Our target is the chemotaxis protein methyltransferase CheR from Burkholderiales, or possibly one domain of it.

Target: MSKPKRILVADDNRDAADSLAVVLEICGHETCVAYDGQQAVELAEEFGPDIVILDINMPVMDGYEAARSLRHLAGERLVLVAVTGVPMSETREKAADSGFDVHFTKPVELRDLEDAMRVK

The binder is a nanobody, which meets its target mainly through three loops, CDR1, CDR2 and CDR3. Residue numbers run straight along each chain.

Starting binder: QVQLVESGGGLVQAGGSLRLSCAASGRTFDTRFMGWFRQAQGKEREFVATILLTIGITYYTNSVKGRFTISRDDATNTVYLQMNSLKPEDTAIYYCAASNSLFLQAYPNPDRYKYWGQGTQVTVSS

Predicted structure:
């Protein structure tokens, strides 16, 4: 069981973002959601997350751009988790270059997210 | 701007039922929670129930669980509170409220709700 964390979930699919946020809250974490990459960056300053879970394909600011901004703002203490609907072989290198610590292909299991939270 | 109009309040005997309605109009597309707070005479406004509009998850204060049900009709931007097994201590002004907060923990906090209806009186007699 991991310690309670502050988790920002960013996904332009509002149902998906809210569903994951609710599940994480049931697990004991504090959560907020963002529905685009720009919103994710802005909320991170207010919310101060330990972990950000970003969908790669988002409007306004994509997940790669958001990740670079978040890494700049929060440094290495932040765990950045990428989630994508496309094959990992297409995204792995670019995700690493953008500052993500972990990446998954959708759908993501809760157990895998809990493991990722311990990466730091 | 979101406008909220409550209806359905009234006088009812203990053990009875009422259904409250809250119609939302205006710029409702960013609204994330719609729900109900109540204020008894001389007390602070307290959380009753709310619904997370994207996925339909509902939250209730403990004293109403099993007796009250919040629901919605997306076609009409209307939220309902079905109140069964009413008790005198449920007597209060009931306010519909809406929040665009992106923080899930905001749901029971009246300070996180930006829009409020004018209230409808519910009186439960013994």
């Amino acid at each position: 069981m991991s310690k309670p964390k502050r988790i920002l979930v960013a996904d332009d699919n509002r149902d998906a973002a809210d569903s994951l946020a609710v599940v994480l809250e049931i697990c004991g974490h504090e959560t907020c959601v963002a529905y685009d990459g720009q919103q994710a960056v802005e909320l991170a300053e207010e919310f101060g997350p330990d972990i950000v879970i970003l969908d790669i394909n988002m409007p306004v600011m994509d997940g790669y751009e958001a990740a670079r901004s978040l890494r700049h703002l929060a440094g290495e203490r932040l765990v950045l988790v990428a989630v994508t609907g496309v094959p990992m072989s297409e995204t792995r290198e670019k995700a690493a270059d953008s500052g993500f610590d972990v990446h998954f292909t959708k759908p993501v299991e809760l157990r895998d997210l809990e493991d990722a939270m311990r990466v730091k | 701007q979101v406008q909220l109009v409550e209806s359905g309040g009234g006088l009812v005997q203990a053990g009875g039922s009422l259904r409250l309605s809250c119609a939302a109009s205006g710029r409702t597309f960013d609204t994330r929670f719609m729900g109900w707070f109540r204020q008894a005479q001389g007390k602070e406004r307290e959380f009753v129930a709310t619904i997370l509009l994207t996925i339909g998850i509902t939250y209730y204060t403990n004293s109403v669980k099993g007796r009250f049900t919040i629901s919605r009709d997306d076609a009409t931007n209307t939220v309902y509170l079905q109140m069964n097994s009413l008790k005198p201590e449920d007597t209060a002004i009931y306010y519909c409220a809406a929040s665009n907060s992106l923080f899930l923990q905001a749901y029971p906090n009246p300070d996180r709700y930006k829009y409020w209806g004018q209230g409808t009186q519910v009186t439960v007699s013994s």

The structures are predicted, and every verdict on binding is computed from the interfaces in those predictions, so nothing here has been measured.

The first round makes two substitutions in the binder, Y59W in CDR2 and L104I in CDR3. By the model, the pair is about as likely to bind as the start, so the running best stays put. Binder Y59 only grazes the target's V22, and W59 does the same. Binder L104 sits against target V22 and E25, while its backbone hydrogen-bonds with the backbone of T31. I104 keeps that backbone bond and the E25 contact, but trades V22 for A21. Leucine and isoleucine are similar in size and greasiness, which probably explains the small effect.

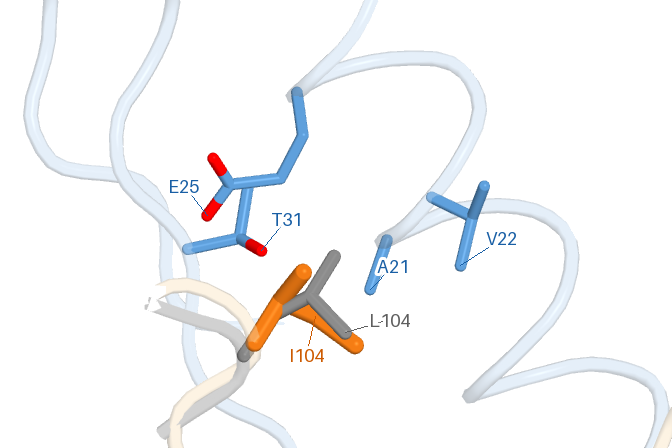
Close-up of L104I, with the old side chain in gray, the new one in orange, and the target's A21, V22, E25 and T31 in blue. Dashes in these pictures mark polar contacts in a single prediction; only those that persist from model to model count as bonds in the text.

Next come three neighbors in CDR3: L102F, F103V and L104R. The modelled interaction gets much weaker, and the running best is unchanged. In that best design, L102 lies against target V33, Y35, Q39 and L43 and shares a backbone hydrogen bond with V33. F103 reaches C32, L43, E46 and F47, and L104 covers V22 and E25. With all three changed, the model no longer settles on a placement, so there are no new contacts to read. Altering the size or polarity of three adjoining greasy side chains may simply be too much, but the round can't say which one matters most.

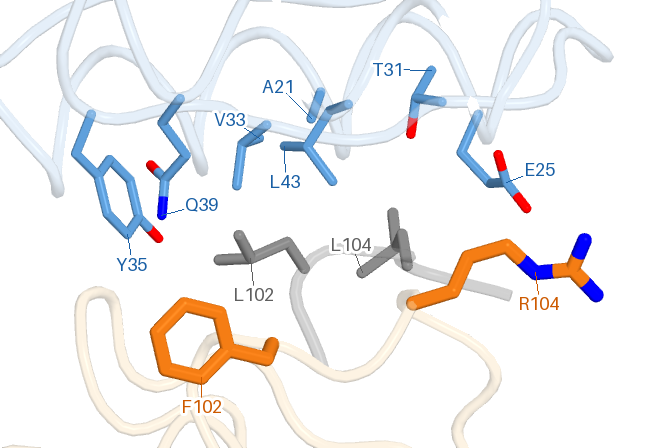
Close-up of L102F and L104R laid onto the earlier design's pose, with the target's A21, E25, T31, V33, Y35, Q39 and L43.

Now one substitution in each loop: F29L in CDR1, L52K in CDR2 and L104M in CDR3. This version is far less likely to bind, by the model, and it is dropped. F29 has only a glancing contact with target R14, L52 rests on D18, and L104 sits by V22 and E25. The prediction gives no dependable placement for the variant. You might expect a lysine near the acidic D18 to help, but charge alone evidently doesn't rescue this combination, and the contacts don't tell us which change does the harm.

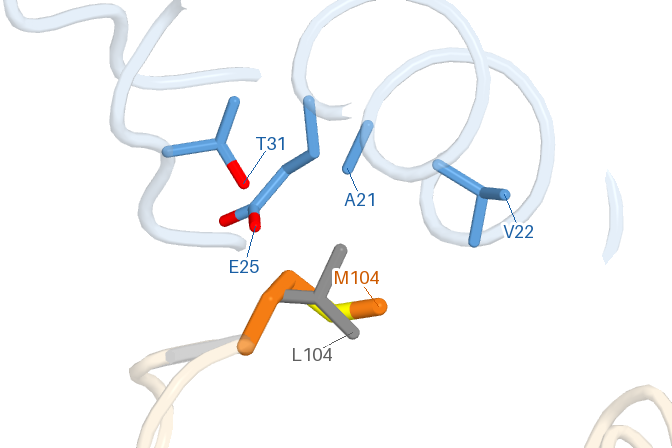
Close-up of L104M, with the target's A21, V22, E25 and T31.

The following round combines D30E in CDR1, Y59N in CDR2 and F103L in CDR3. Again the modelled interaction weakens greatly, and we keep the design we had. D30 and Y59 are marginal, lightly touching target R14 and V22. F103 has the larger footprint, across C32, L43, E46 and F47. Leucine is smaller than phenylalanine and has no ring, so lost contact area is a possible cause, but with three changes at once it remains a guess.

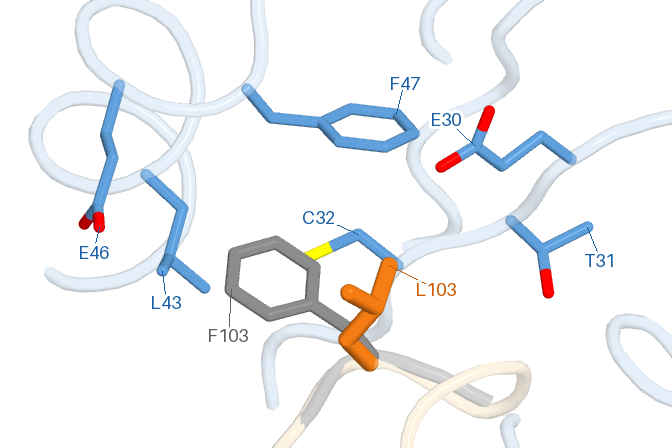
Close-up of F103L, with the target's E30, T31, C32, L43, E46 and F47.

Here is a cleaner test, a single substitution in CDR1: R32K. The positive charge stays, yet the variant is much less likely to bind, by the model. The running best still has R32, which forms a salt bridge with target D18 and a hydrogen bond to Y35. Lysine can pair with an acid too, but it has fewer hydrogen-bonding groups than arginine, so it may be unable to serve both partners. Because nothing else changed, this loss does belong to position 32.

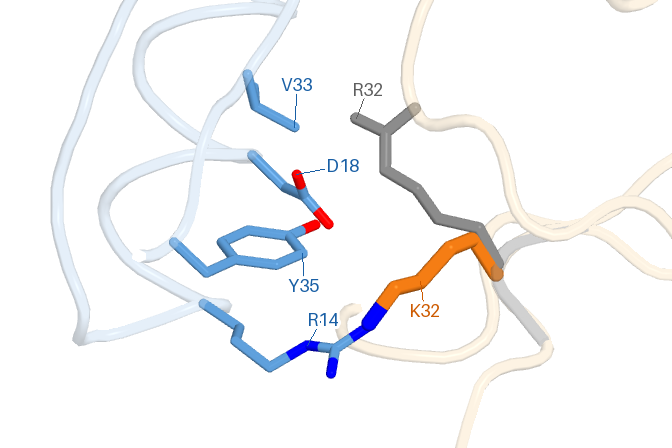
Close-up of R32K laid onto the earlier design's pose, with the target's R14, D18, V33 and Y35.

Round six touches all three loops, with R32H, T54R and L102E. The computed outcome is a large loss, and nothing is carried forward. R32 and T54 both engage target D18, T54 through a hydrogen bond, while L102 occupies the greasy patch around V33 and L43. Glutamate puts a negative charge into that patch, and histidine is a weaker source of positive charge than arginine. Either could hurt, and the round doesn't separate them.

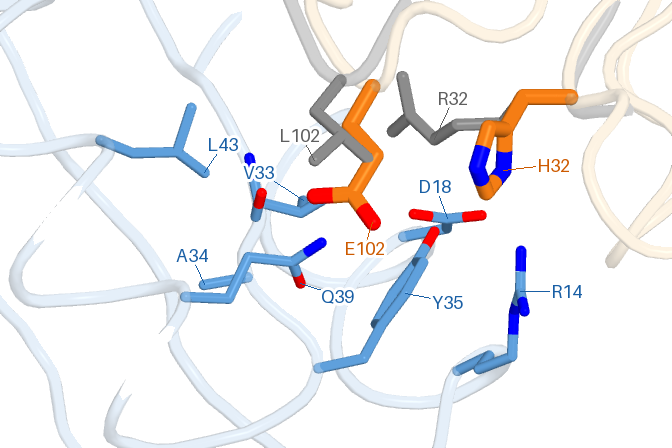
Close-up of R32H and L102E laid onto the earlier design's pose, with the target's R14, D18, V33, A34, Y35, Q39 and L43.

Another single substitution follows, L102I in CDR3. It looks mild, but the modelled interaction becomes far weaker, and L102 stays. That leucine touches target V33, Y35, Q39 and L43. Isoleucine is equally greasy but branches closer to the backbone, so a poorer fit is a reasonable inference. Compare position 104, where the same swap came at little predicted cost.

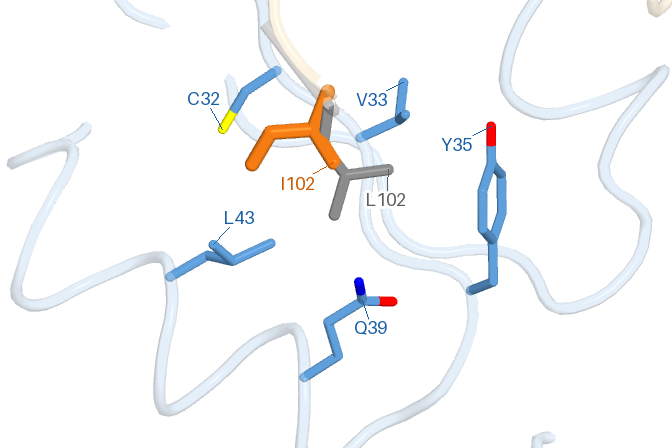
Close-up of L102I, with the target's C32, V33, Y35, Q39 and L43.

The next pair is R32D with L102A. By the model this is much less likely to bind, and the running best holds. At position 32, the positive partner of target D18 becomes negative, so attraction should turn to repulsion. At 102, alanine leaves little side chain to cover V33, Y35, Q39 and L43. Both changes look unfavorable on paper, though their shares of the loss can't be told apart.

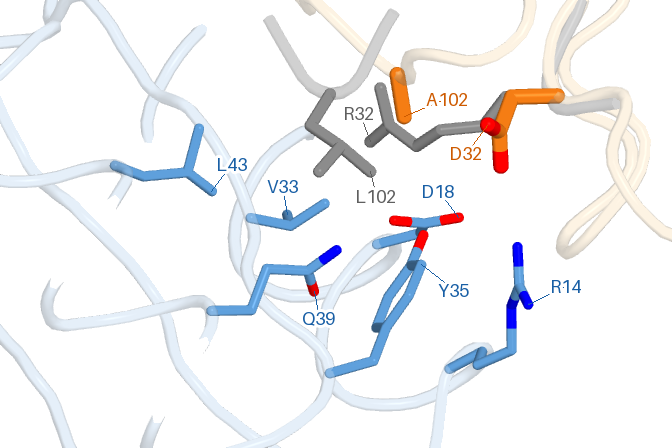
Close-up of R32D and L102A laid onto the earlier design's pose, with the target's R14, D18, V33, Y35, Q39 and L43.

L102I now returns, this time accompanied by Y59N. The prediction is again far worse, and neither substitution is kept. L102I alone already produced a loss of this kind, so it is enough to account for the result. Y59, with its faint touch on target V22, adds little we can interpret.

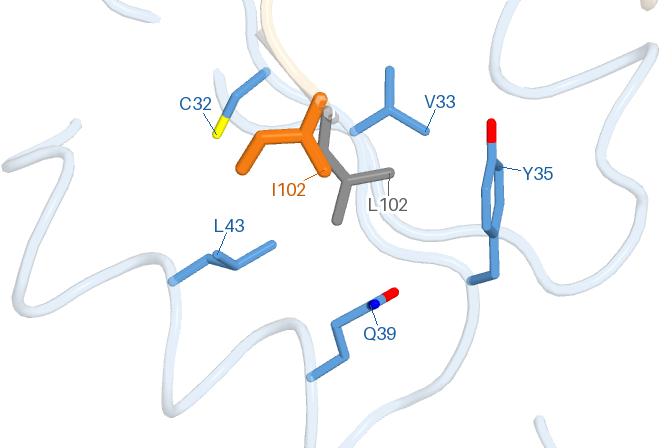
Close-up of L102I, with the target's C32, V33, Y35, Q39 and L43.

Back to CDR2 for one substitution, I57V. The modelled interaction gets stronger, and V57 is carried forward. The contacts hardly explain it: I57 has no steady contact with the target, and V57 merely brushes V22. Valine is slightly smaller, which may let the loop sit a little differently, but that is speculation.

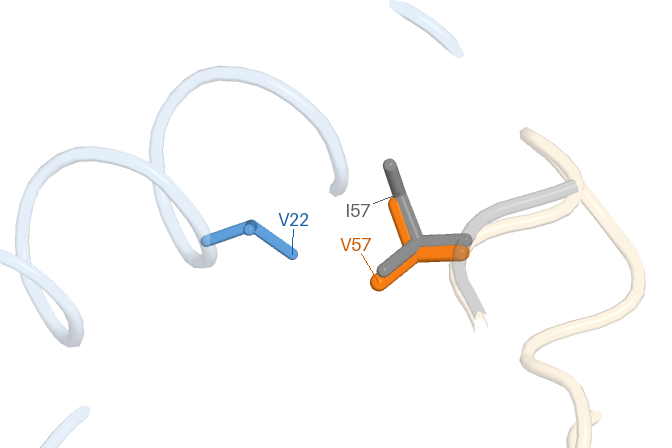
Close-up of I57V, with the target's V22.

With V57 in place, two histidines go into CDR2: L52H and T54H. This variant is much less likely to bind, by the model, so L52 and T54 remain. Both lie on target D18, and T54 also hydrogen-bonds to it. Histidine is bulkier than threonine and more polar than leucine, so either position could be poorly served, but the contacts of the variant can't be read.

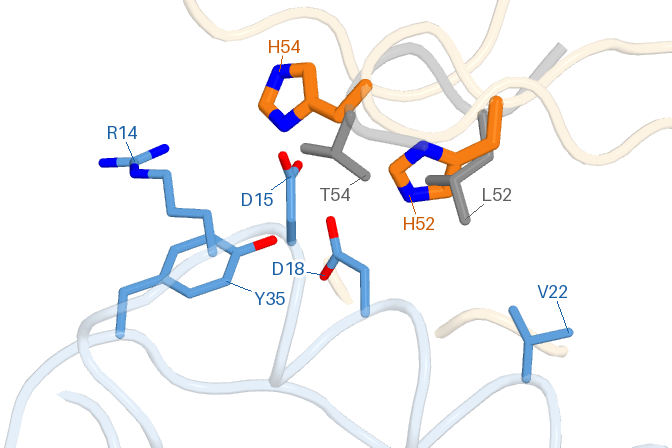
Close-up of L52H and T54H, with the target's R14, D15, D18, V22 and Y35.

Then CDR3 receives F103I and Q105R together. The pair is more likely to bind, by the model, and both are carried forward. I103 keeps target C32 and F47 but gives up L43 and E46. Q105 had rested on E30 and hydrogen-bonded to the backbone of H29. R105 keeps both and adds a salt bridge with E25. A positive side chain between two acids is the likeliest source of the gain, though F103I came along with it. Two more salt bridges also appear, from binder D30 to target R14 and from binder R112 to target E46.

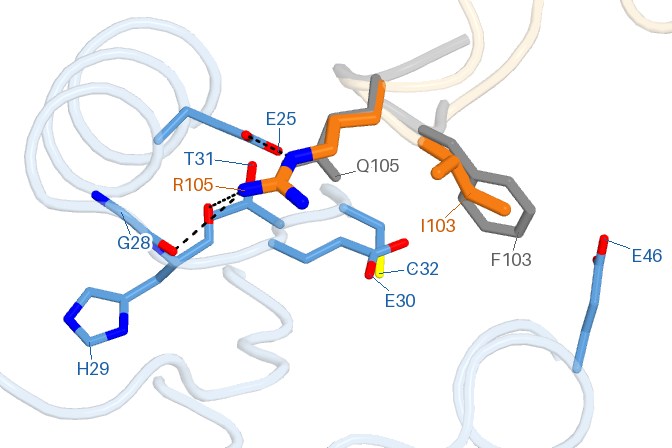
Close-up of F103I and Q105R, with the target's E25, G28, H29, E30, T31, C32 and E46.

Three more CDR3 substitutions are made on top of that: L102H, I103L and N109I. The modelled interaction strengthens again, and all three join the running best. H102 keeps the backbone bond with target V33, adds one from its side chain to V33's backbone, and still lies on L43. L103 holds the same C32 and F47 contacts as I103, and position 109 has no steady contact before or after. There are losses too: the two recent salt bridges from D30 and R112, and L104's backbone bond with T31. The new hydrogen bond from H102 may help outweigh them, but the credit is shared.

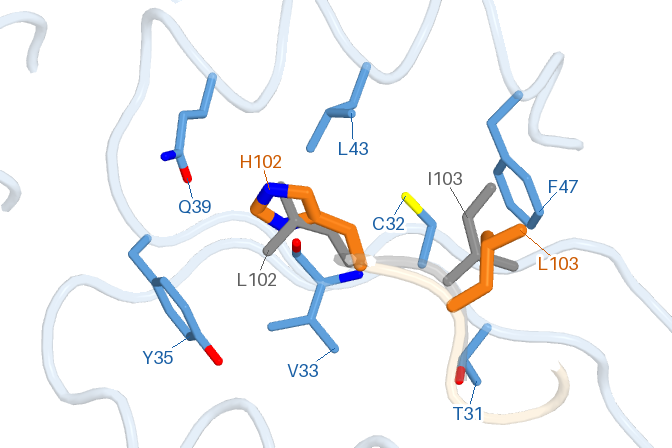
Close-up of L102H and I103L, with the target's T31, C32, V33, Y35, Q39, L43 and F47.

What if H102Y and R105V are introduced together? The model rates the result far less likely to bind, and H102 and R105 stay. This time the contacts are readable. Y102 retains the backbone bond with target V33 and the contact with L43, but loses the side-chain hydrogen bond. V105 still touches E30, but has no charge to pair with E25 and no longer bonds to the backbone of G28 and H29. Those lost polar contacts fit the drop, without dividing the blame.

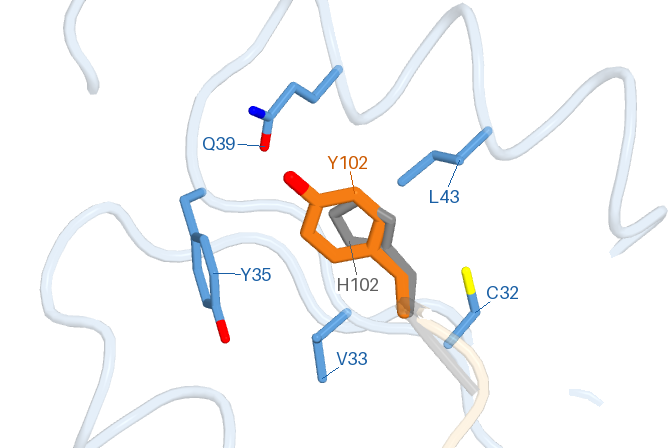
Close-up of H102Y, with the target's C32, V33, Y35, Q39 and L43.

Finally, L104I is tried again, now alone. It makes no real difference to predicted binding, so L104 is retained. I104 keeps target A21 and E25 and lets go of V22, a small exchange between two similar greasy side chains.

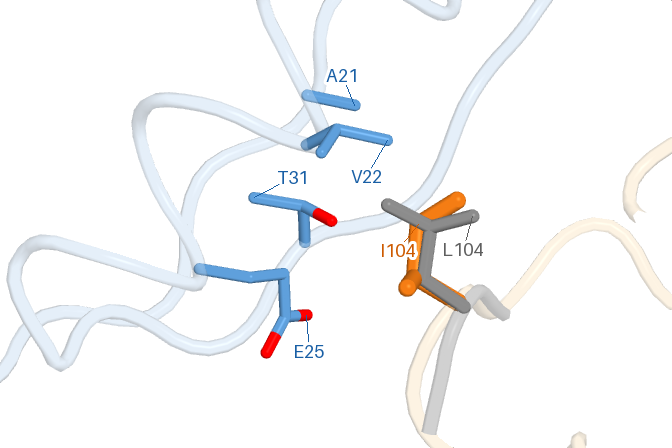
Close-up of L104I, with the target's A21, V22, E25 and T31.

So the overall best is the design from the round with L102H, I103L and N109I, which also carries I57V and Q105R. By the model, it is far more likely to bind than the start.

Final binder: QVQLVESGGGLVQAGGSLRLSCAASGRTFDTRFMGWFRQAQGKEREFVATILLTIGVTYYTNSVKGRFTISRDDATNTVYLQMNSLKPEDTAIYYCAASNSHLLRAYPIPDRYKYWGQGTQVTVSS

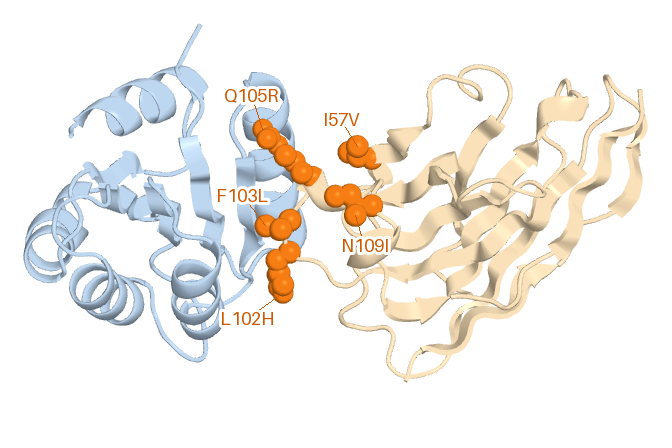
The whole final complex, with the target in pale blue, the binder in pale orange, and the side chains that differ from the start as orange spheres.

What do the predictions favor against this target? First, an arginine at 32, facing D18 and Y35. Lysine fails there on its own, and histidine and aspartate appear only in losing combinations. Beside it, L52 and T54 are best left alone: every variant tried there lost, though always in company.

In CDR3, position 102 is demanding. Isoleucine fails alone, and of the replacements tried only histidine, which can hydrogen-bond to V33's backbone, appears in a winning design. Position 103 wants a greasy side chain for C32 and F47. Leucine serves in the final design, although it also appeared in an early losing trio, so its surroundings matter. Position 104 accepts leucine or isoleucine equally, while arginine and methionine there were seen only in losing sets. Position 105 favors arginine, close to the acids E25 and E30.

The things to avoid, then, are giving up the positive charge near D18 or E25, and changing several contact residues at once, which often leaves the model with no placement and us with no clear culprit. And I57V is a reminder that a predicted gain can come from a residue that hardly meets the target at all.